# Nanobody mutations against a Streptomyces AfsR/SARP family transcriptional regulator

Target, an AfsR/SARP family transcriptional regulator from Streptomyces: MGTGGDEAVEFRLLGGVEAVVGGRPLDLGHARQRCVLAALLVQVNRPLPVDQLVHRVWGDHPPRRARDTLYGYLSRLRAALAHGGVGPAIVRRPDGYTLTTDALDVDLHRFRDLVGRARATEEDERAADLFEQAIGLWHGEPFGTLESLWLDTLRPALHHERLAAELDRNDVALRRGRHREQLAELRARAREHPPWTSAWPDI

Starting nanobody binder, numbered sequentially along the chain: QVQLQESGGGLVQAGGSLRLSCKASGIIFKPYEVTWYRQAPGKERELVALIALLDLTTTVDSVKGRFTISRDNVQNTVYLEMNNLKPEDTAVYYCNADLVLGGVEYWGQGTQVTVSS

Structure prediction before any mutation:
């Protein structure tokens, strides 16, 4: 068995940075450690060079021994994930570090997947359900109160994506309301006029 | 079709300078994190410098103070200014563009830089 399939794991970025296993949050340590985790999760399953991770945590003002400090954070994060019994792992590779997990375990990536599926479906009831699931993943300001210039650059784009999804959800809801009204009128008219004519409108 | 085209490489004597360019077509560079990598013969590809959103930059220690990365959004081009070049800077230099939230990544074909002693 290569997975922790009986324990649901959720990485949360669309609010405070959290990892939840079976409804219980893991102890991820302090803010800088959570910045490292966020940087890995934003591009989950892709190797990030060490100097790129340094930039994502500290921007252009790293501490003197930034690489050593980063290695300490990665070690503690790796231990926290292992202690929680989750399948996700932080893997050291020649070209950097990778957090490996099902991308849909991460709320950011699940949000984008749900929104994409909602926009692709032709059925308004299904689209509405998918949009509600996507918007429901949000539990606060992306990355919470973590201070990282790099994370700050991502927040406006994420807010834009949320707003766009909400507007699309509202459009679907309006169409569903009109459809219900039209259907009710057609049913009332059908009681007065037999529906054997091919005058049923495609709504 | 997206293409990244590196240029500006060549042969230069130690202590000399070159400016590499990475020009994009098919995308607008502004929302991308753009990275210069290099690969010397027999060695693994390594990050040299990057420029992220809001023009946040970093360079690796081996080139700090000698290389500067910058972006011109009007020309849709990212530059690597290389000064005080050393023979160990000899490599093929690659441009990489990463749309971080979009999960899309592009690579250029590379440009050769050769520093003679």
């Amino acid at each position: 068995m290569g997975t922790g399939g009986d324990e649901a794991v959720e990485f949360r970025l669309l609010g405070g940075v959290e990892a939840v296993v079976g409804g219980r949050p893991l102890d991820l340590g302090h803010a800088r450690q959570r910045c490292v985790l966020a940087a890995l999760l934003v591009q989950v399953n892709r190797p990030l060079p060490v100097d790129q991770l340094v930039h994502r945590v500290w921007g252009d003002h790293p501490p003197r021994r930034a690489r050593d400090t980063l290695y300490g954070y990665l070690s503690r994060l790796r231990a926290a994930l292992a202690h929680g019994g989750v399948g996700p792992a932080i893997v050291r590779r020649p070209d950097g570090y990778t957090l490996t997990t099902d991308a849909l375990d991460v709320d950011l990536h699940r949000f984008r997947d749900l929104v994409g599926r909602a926009r692709a479906t032709e059925e308004d009831e299904r689209a509405a359900d998918l949009f509600e699931q996507a918007i429901g993943l949000w539990h606060g300001e992306p990355f919470g109160t973590l201070e990282s210039l790099w994370l700050d650059t991502l927040r406006p784009a994420l807010h834009h994506e949320r707003l766009a999804a909400e507007l699309d959800r509202n459009d679907v809801a309006l169409r569903r309301g009109r459809h219900r009204e039209q259907l009710a009128e057609l049913r009332a008219r059908a009681r007065e006029h037999p529906p054997w004519t091919s005058a049923w409108p495609d709504i | 079709q997206v293409q990244l085209q590196e240029s500006g490489g060549g042969l230069v004597q130690a202590g000399g300078s070159l400016r590499l360019s990475c020009k994009a077509s098919g995308i607008i560079f502004k929302p991308y994190e753009v990275t210069w990598y290099r690969q010397a013969p027999g060695k693994e590809r390594e990050l040299v410098a990057l420029i992220a959103l809001l023009d946040l930059t970093t360079t690796v220690d081996s080139v700090k103070g000698r290389f500067t990365i910058s972006r011109d959004n009007v020309q849709n081009t990212v530059y690597l200014e290389m000064n005080n070049l050393k023979p160990e800077d000899t490599a093929v230099y690659y441009c990489n563009a990463d749309l971080v939230l979009g999960g899309v990544e592009y690579w250029g074909q590379g440009t050769q830089v050769t520093v003679s002693s």

All structures and binding outcomes here are computed predictions, not measurements.

Trial 1. Phe29Leu and Pro31Leu in CDR1, made together with Leu99Gly in CDR3, are expected to help relative to the starting design. None of these binder positions touches the target consistently before or after, although binder Leu56 gains packing against target His55. Removing a proline and adding a glycine could let the loops settle differently, but the contacts do not explain the gain, and no single mutation can be credited. All three are kept, and this design becomes the incumbent.

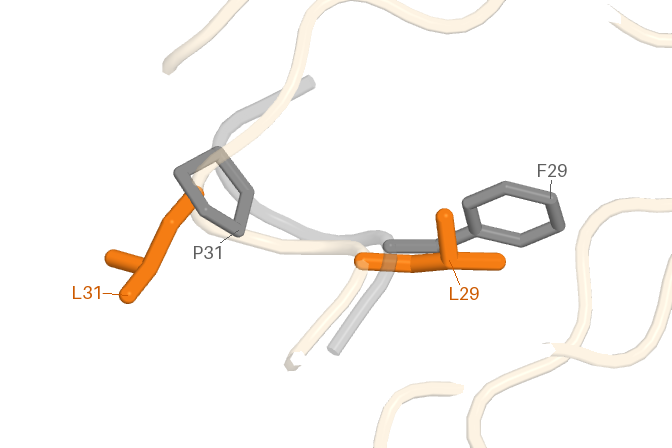
Phe29Leu and Pro31Leu, with old side chains in gray and new ones in orange; target residues, blue in the close-ups, are too distant to be drawn here. In every panel, a dashed line is a polar contact in that particular model; the description keeps to bonds found in a majority of the models.

Trial 2. With Ala52Ser in CDR2, predicted affinity is higher than the incumbent's. The alanine only grazes target His55 and Trp150, whereas the serine packs against His55 and hydrogen-bonds to it. Binder Thr58 also gains a hydrogen bond to this histidine, while binder Leu56 loses its packing there, and framework Leu47 now rests on target Pro49. The likely benefit is that serine supplies a polar partner for the histidine ring with very little added bulk. Ser52 is carried forward.

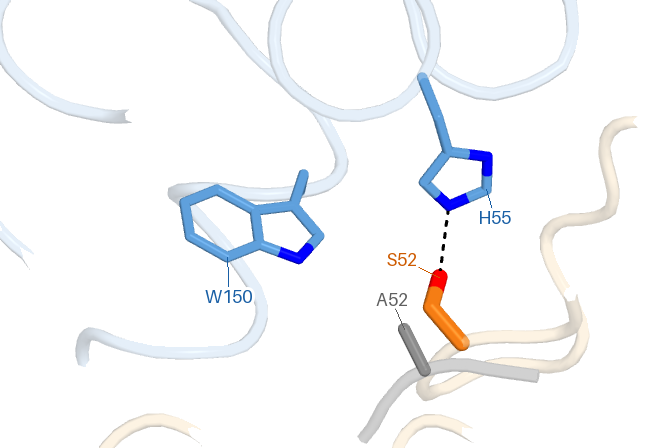
Ala52Ser, shown with target His55 and Trp150.

Trial 3. Leu54Gly, also in CDR2, is predicted to be helpful. The leucine packs against target Thr153, and the glycine makes no lasting contact in its place, so the contacts alone do not account for the improvement. Glycine tolerates backbone angles that are unfavorable for leucine and may ease the turn of the loop, while neighboring binder Leu53 still covers the threonine. Gly54 joins the incumbent.

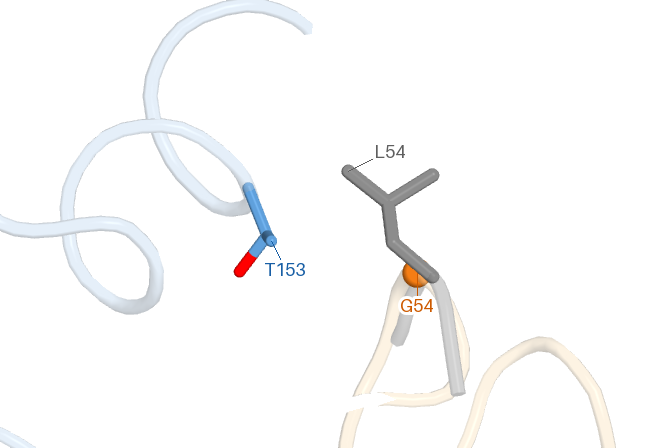
Leu54Gly, shown with target Thr153.

Trial 4. Asp98Tyr in CDR3 is expected to hurt. The aspartate forms a salt bridge with target Arg46 and a hydrogen bond with target Gln43. Tyrosine instead packs against these residues and hydrogen-bonds to the backbone of target Val42. Nearby contacts shift: the backbone hydrogen bond to target Arg112 passes from binder Leu101 to Val100, and Leu101 reaches target Ala157. Binder Val100 also leaves target Trp150, and binder Leu53 leaves target Thr153. The ring's new contacts apparently do not repay the lost charge pairing and the disturbed packing, and Asp98 stays.

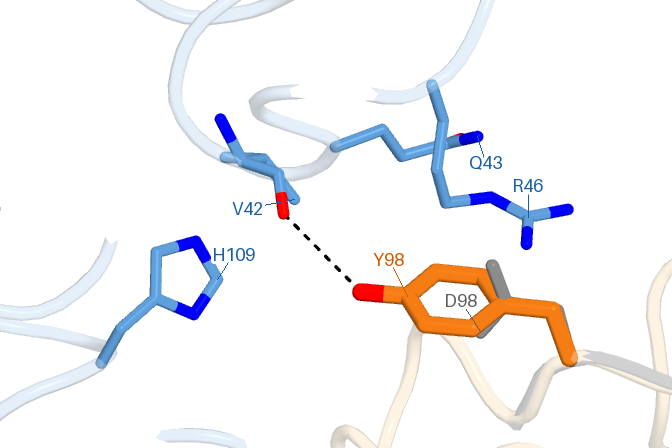
Asp98Tyr, with the old binder laid onto the new pose, shown with target Val42, Gln43, Arg46 and His109.

Trial 5. Leu50Ile in CDR2 is predicted to be harmless, leaving the design about level with the incumbent. Isoleucine packs against target Gln52 and His55, just as leucine does. Binder Ser52 loses its packing on His55, while binder Leu56 picks up contact with that residue and with target Gly59. This part of the surface seems to accept either branching pattern in a hydrophobic side chain of this size. With no clear gain, the incumbent keeps Leu50.

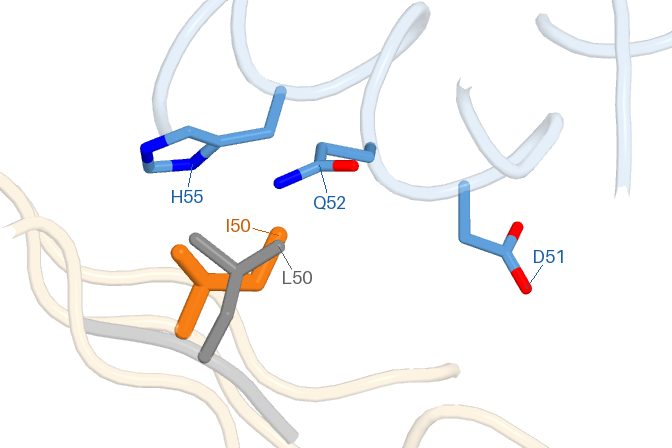
Leu50Ile, shown with target Asp51, Gln52 and His55.

Trial 6. The Ser52Gln variant is expected to be a much weaker binder. The incumbent's serine lies against target His55 and hydrogen-bonds to it, but with glutamine no reliable bound arrangement emerges, so there are no new contacts to compare. Glutamine can also form hydrogen bonds, but its amide sits much farther from the backbone and probably does not fit the space serine occupies. The mutation is dropped.

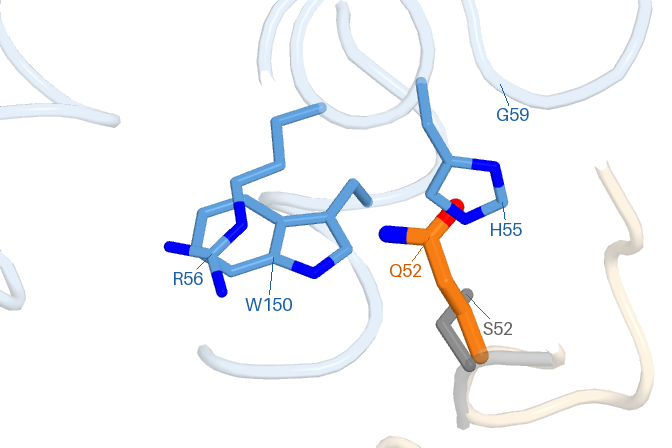
Ser52Gln, with the variant laid onto the earlier design's pose, shown with target His55, Arg56, Gly59 and Trp150.

Trial 7. Ser52Tyr is predicted to be very harmful. The tyrosine gives up the serine's contacts with target His55 and packs against target Trp150 and Thr153. Binder Leu47 moves from target Pro49 to His55, and target Gln52 loses both its hydrogen bond with binder Glu33 and its packing with binder Leu50. These changes suggest that making room for the ring pushes the surrounding interface out of register. Ser52 is retained.

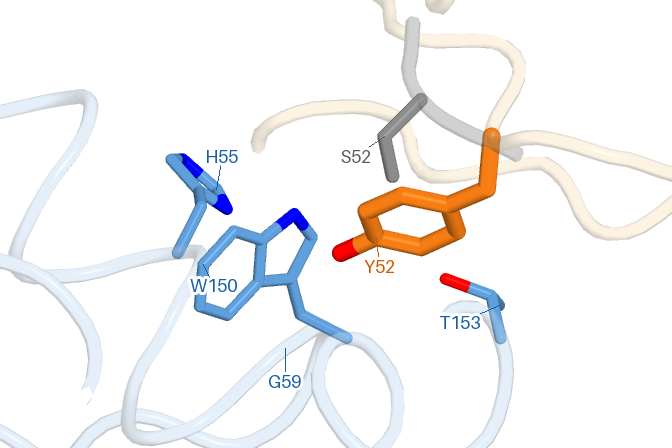
Ser52Tyr, shown with target His55, Gly59, Trp150 and Thr153.

Trial 8. Predicted affinity is far lower with Ser52Thr. Threonine keeps a hydroxyl and adds only a methyl group, yet it makes no hydrogen bond to target His55 and merely brushes that residue, Trp150 and Thr153. Binder Leu47 shifts from target Pro49 to Gln52, binder Leu50 loses its packing on that glutamine, and binder Leu53 comes off target Thr153. The site appears tight enough that a branch next to the backbone prevents the hydroxyl from sitting where serine's does. The incumbent stands.

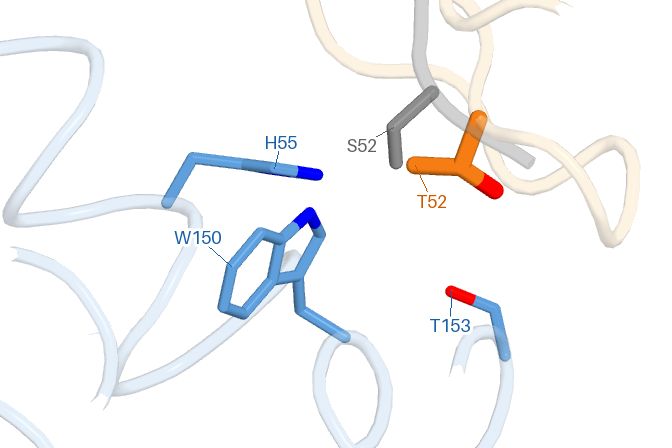
Ser52Thr, shown with target His55, Trp150 and Thr153.

Trial 9. Leu31Ser in CDR1 leaves predicted affinity essentially unchanged. Neither residue is in sustained contact with the target, which is consistent with a small polar side chain serving as well as a larger hydrophobic one. The result also suggests that the gain in trial 1 does not require leucine specifically at this position. The incumbent keeps Leu31.

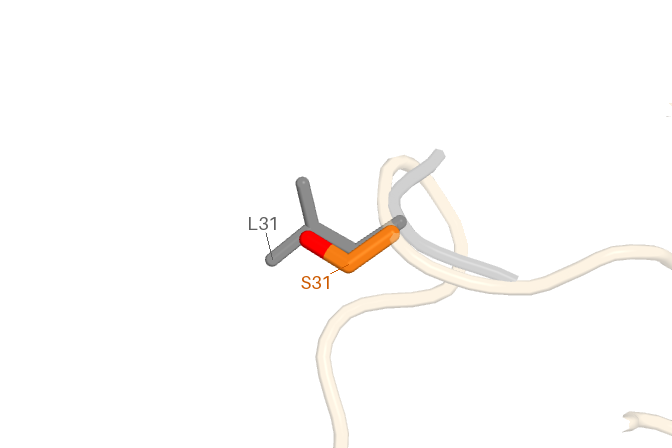
Leu31Ser, with no target residue near enough to be drawn.

Trial 10. Val100Gln in CDR3 is expected to hurt substantially. Valine packs against target Trp150, whereas glutamine hydrogen-bonds to it, and binder Glu33 loses its own hydrogen bond to the tryptophan. A tryptophan side chain has only its ring NH to donate, so the glutamine may simply be displacing the glutamate. The design would then give up hydrophobic packing for no net polar gain. Val100 stays.

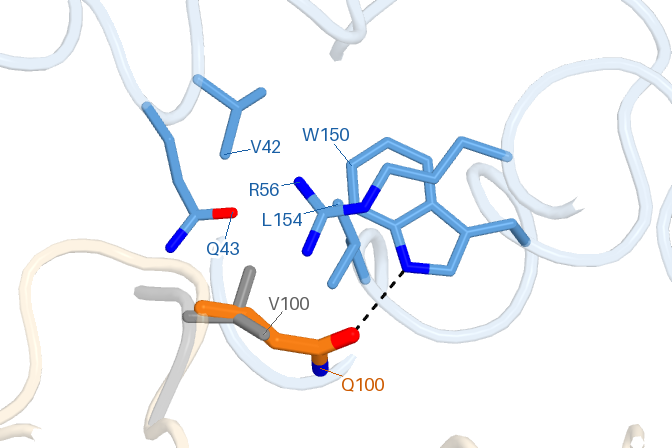
Val100Gln, shown with target Val42, Gln43, Arg56, Trp150 and Leu154.

Trial 11. Combining Glu33Lys in CDR1, Leu50Arg in CDR2 and Val100Tyr in CDR3 gives what is expected to be a far weaker binder. In the incumbent, Glu33 forms a salt bridge with target Arg56 and hydrogen-bonds to target Gln52 and Trp150. Binder Leu50 packs on target Gln52 and His55, and binder Val100 on Trp150. The variant cannot be placed on the target with confidence. Added positive charge near target Arg56 and crowding near the tryptophan are both plausible causes, but their effects cannot be separated. None of the mutations is kept.

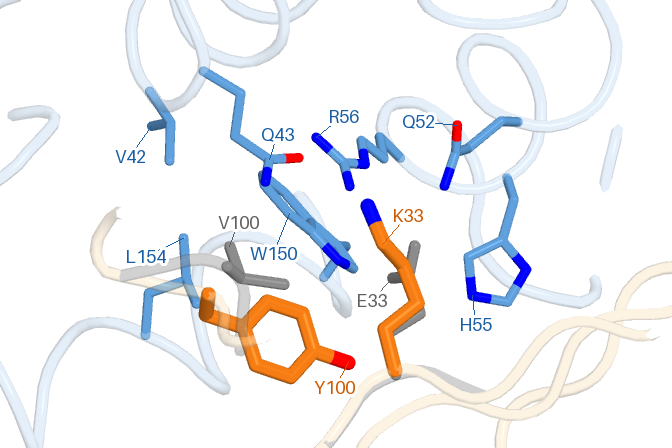
Val100Tyr and Glu33Lys, with the variant laid onto the earlier design's pose, shown with target Val42, Gln43, Gln52, His55, Arg56, Trp150 and Leu154.

Trial 12. On its own, Glu33Gly is predicted to be severely harmful. It removes the carboxylate that links target Gln52, Arg56 and Trp150, and no dependable model of the complex results. Glycine adds neither bulk nor opposing charge, so the loss of this polar network is the simplest explanation, although a more flexible backbone may contribute. Glu33 is retained.

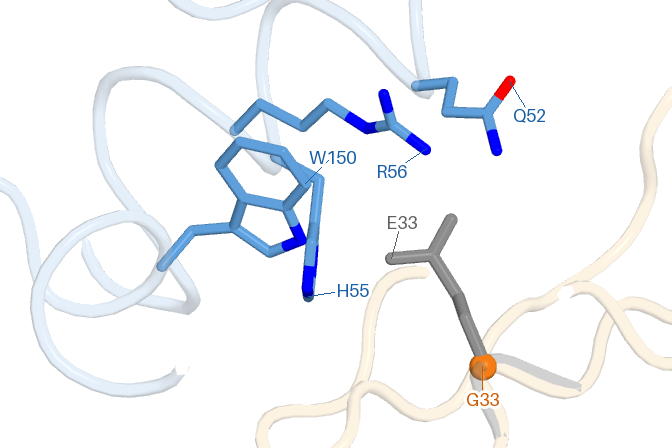
Glu33Gly, with the variant laid onto the earlier design's pose, shown with target Gln52, His55, Arg56 and Trp150.

Trial 13. With Leu50Arg and Thr57Ser in CDR2 and Asp98Gly in CDR3, predicted affinity is much lower. The bound position is again too uncertain to assign contacts. Binder Thr57 only skims target His55 and Asp60 in the incumbent, but the other mutations remove the leucine that packs on target Gln52 and His55 and the aspartate that pairs with target Arg46. Those losses are the likelier causes, though this trial isolates none of the mutations. The incumbent is unchanged.

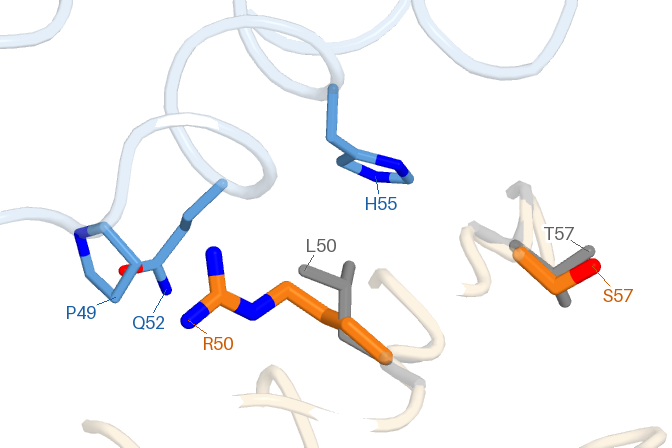
Leu50Arg and Thr57Ser, with the variant laid onto the earlier design's pose, shown with target Pro49, Gln52 and His55.

Trial 14. Ser52Phe is expected to hurt badly. Phenylalanine has no hydroxyl to continue the serine's hydrogen bond with target His55, and the variant finds no convincing pose. Taken with glutamine, tyrosine and threonine, it points to a size limit at this binder position: every tested side chain larger than serine does far worse, whether polar or not. Ser52 stays.

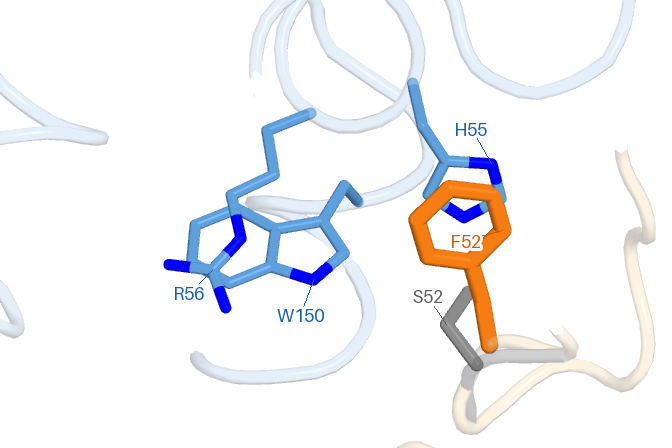
Ser52Phe, with the variant laid onto the earlier design's pose, shown with target His55, Arg56 and Trp150.

Trial 15. The CDR3 mutation Leu101Tyr yields what is expected to be a weaker binder. Leucine packs against target Leu154 and Leu158, while its backbone hydrogen-bonds to target Arg112. Tyrosine packs against target Arg112, Leu154, Ala157 and Glu161 and hydrogen-bonds to the glutamate, but it loses both the Leu158 contact and the backbone hydrogen bond. The longer ring reaches more of the target, yet presumably fits the hydrophobic patch less well and shifts the loop. Leu101 is retained.

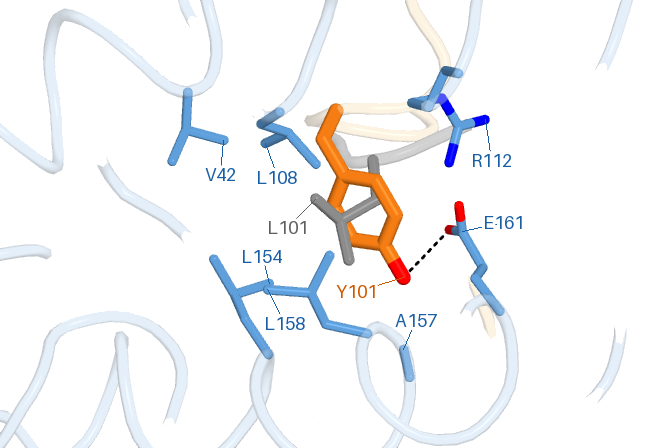
Leu101Tyr, shown with target Val42, Leu108, Arg112, Leu154, Ala157, Leu158 and Glu161.

Trial 16. Leu50Asn in CDR2 is predicted to be very harmful. Asparagine replaces the leucine's packing on target Gln52 and His55 with a hydrogen bond to His55, and binder Ser52 loses its own bond to the histidine. Binder Glu33 also loses its hydrogen bond to target Gln52, and binder Leu47 leaves target Pro49. Since the similarly sized isoleucine is tolerated, the position probably needs a nonpolar surface, and an amide may compete with the neighboring serine. The mutation is not kept.

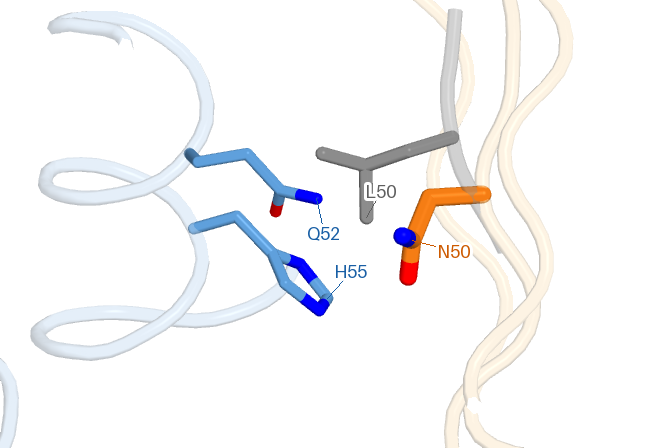
Leu50Asn, shown with target Gln52 and His55.

The best design overall is the one from trial 3, which carries Phe29Leu, Pro31Leu, Ala52Ser, Leu54Gly and Leu99Gly. Its interface is modelled with confidence, and its predicted affinity is far higher than that of the starting design.

Final sequence: QVQLQESGGGLVQAGGSLRLSCKASGIILKLYEVTWYRQAPGKERELVALISLGDLTTTVDSVKGRFTISRDNVQNTVYLEMNNLKPEDTAVYYCNADGVLGGVEYWGQGTQVTVSS

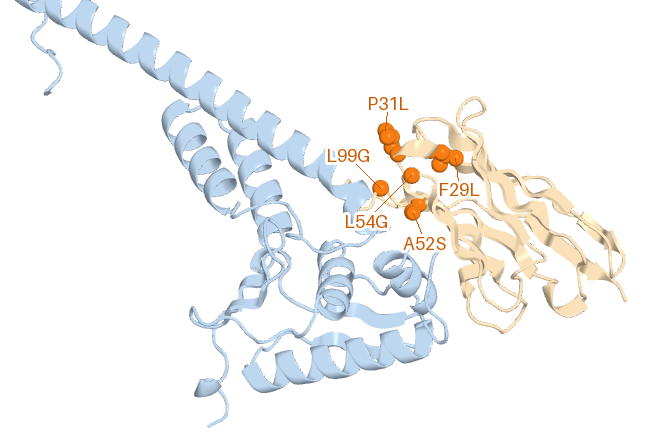
The whole final complex, with the target in pale blue, the binder in pale orange and the side chains that differ from the start as orange spheres.

The predictions favor a binder that meets this target's arginines with acidic side chains: Glu33 for target Arg56, with hydrogen bonds to target Gln52 and Trp150, and Asp98 for target Arg46 and Gln43. At target His55, they favor serine at binder position 52 beside leucine or isoleucine at position 50. In CDR3, they favor aliphatic residues, with Val100 on target Trp150 and Leu101 on target Leu154 and Leu158. Binder Glu105 also pairs with target Arg46, binder Thr58 hydrogen-bonds to target His55, and binder Leu47, Leu53, Leu56 and Val60 add packing, but none of these is tested by mutation. Glycine is preferred to leucine at binder position 54, and position 31 accepts leucine or serine.

The predictions disfavor anything larger than serine at binder position 52, removal of the acid at 33 or 98, amide side chains at 50 or 100, and tyrosine at 101. On this surface, a new hydrogen bond is expected to help when it fits into the existing interface, and to hurt when it comes at the cost of a salt bridge, hydrophobic packing or a neighbor's hydrogen bond.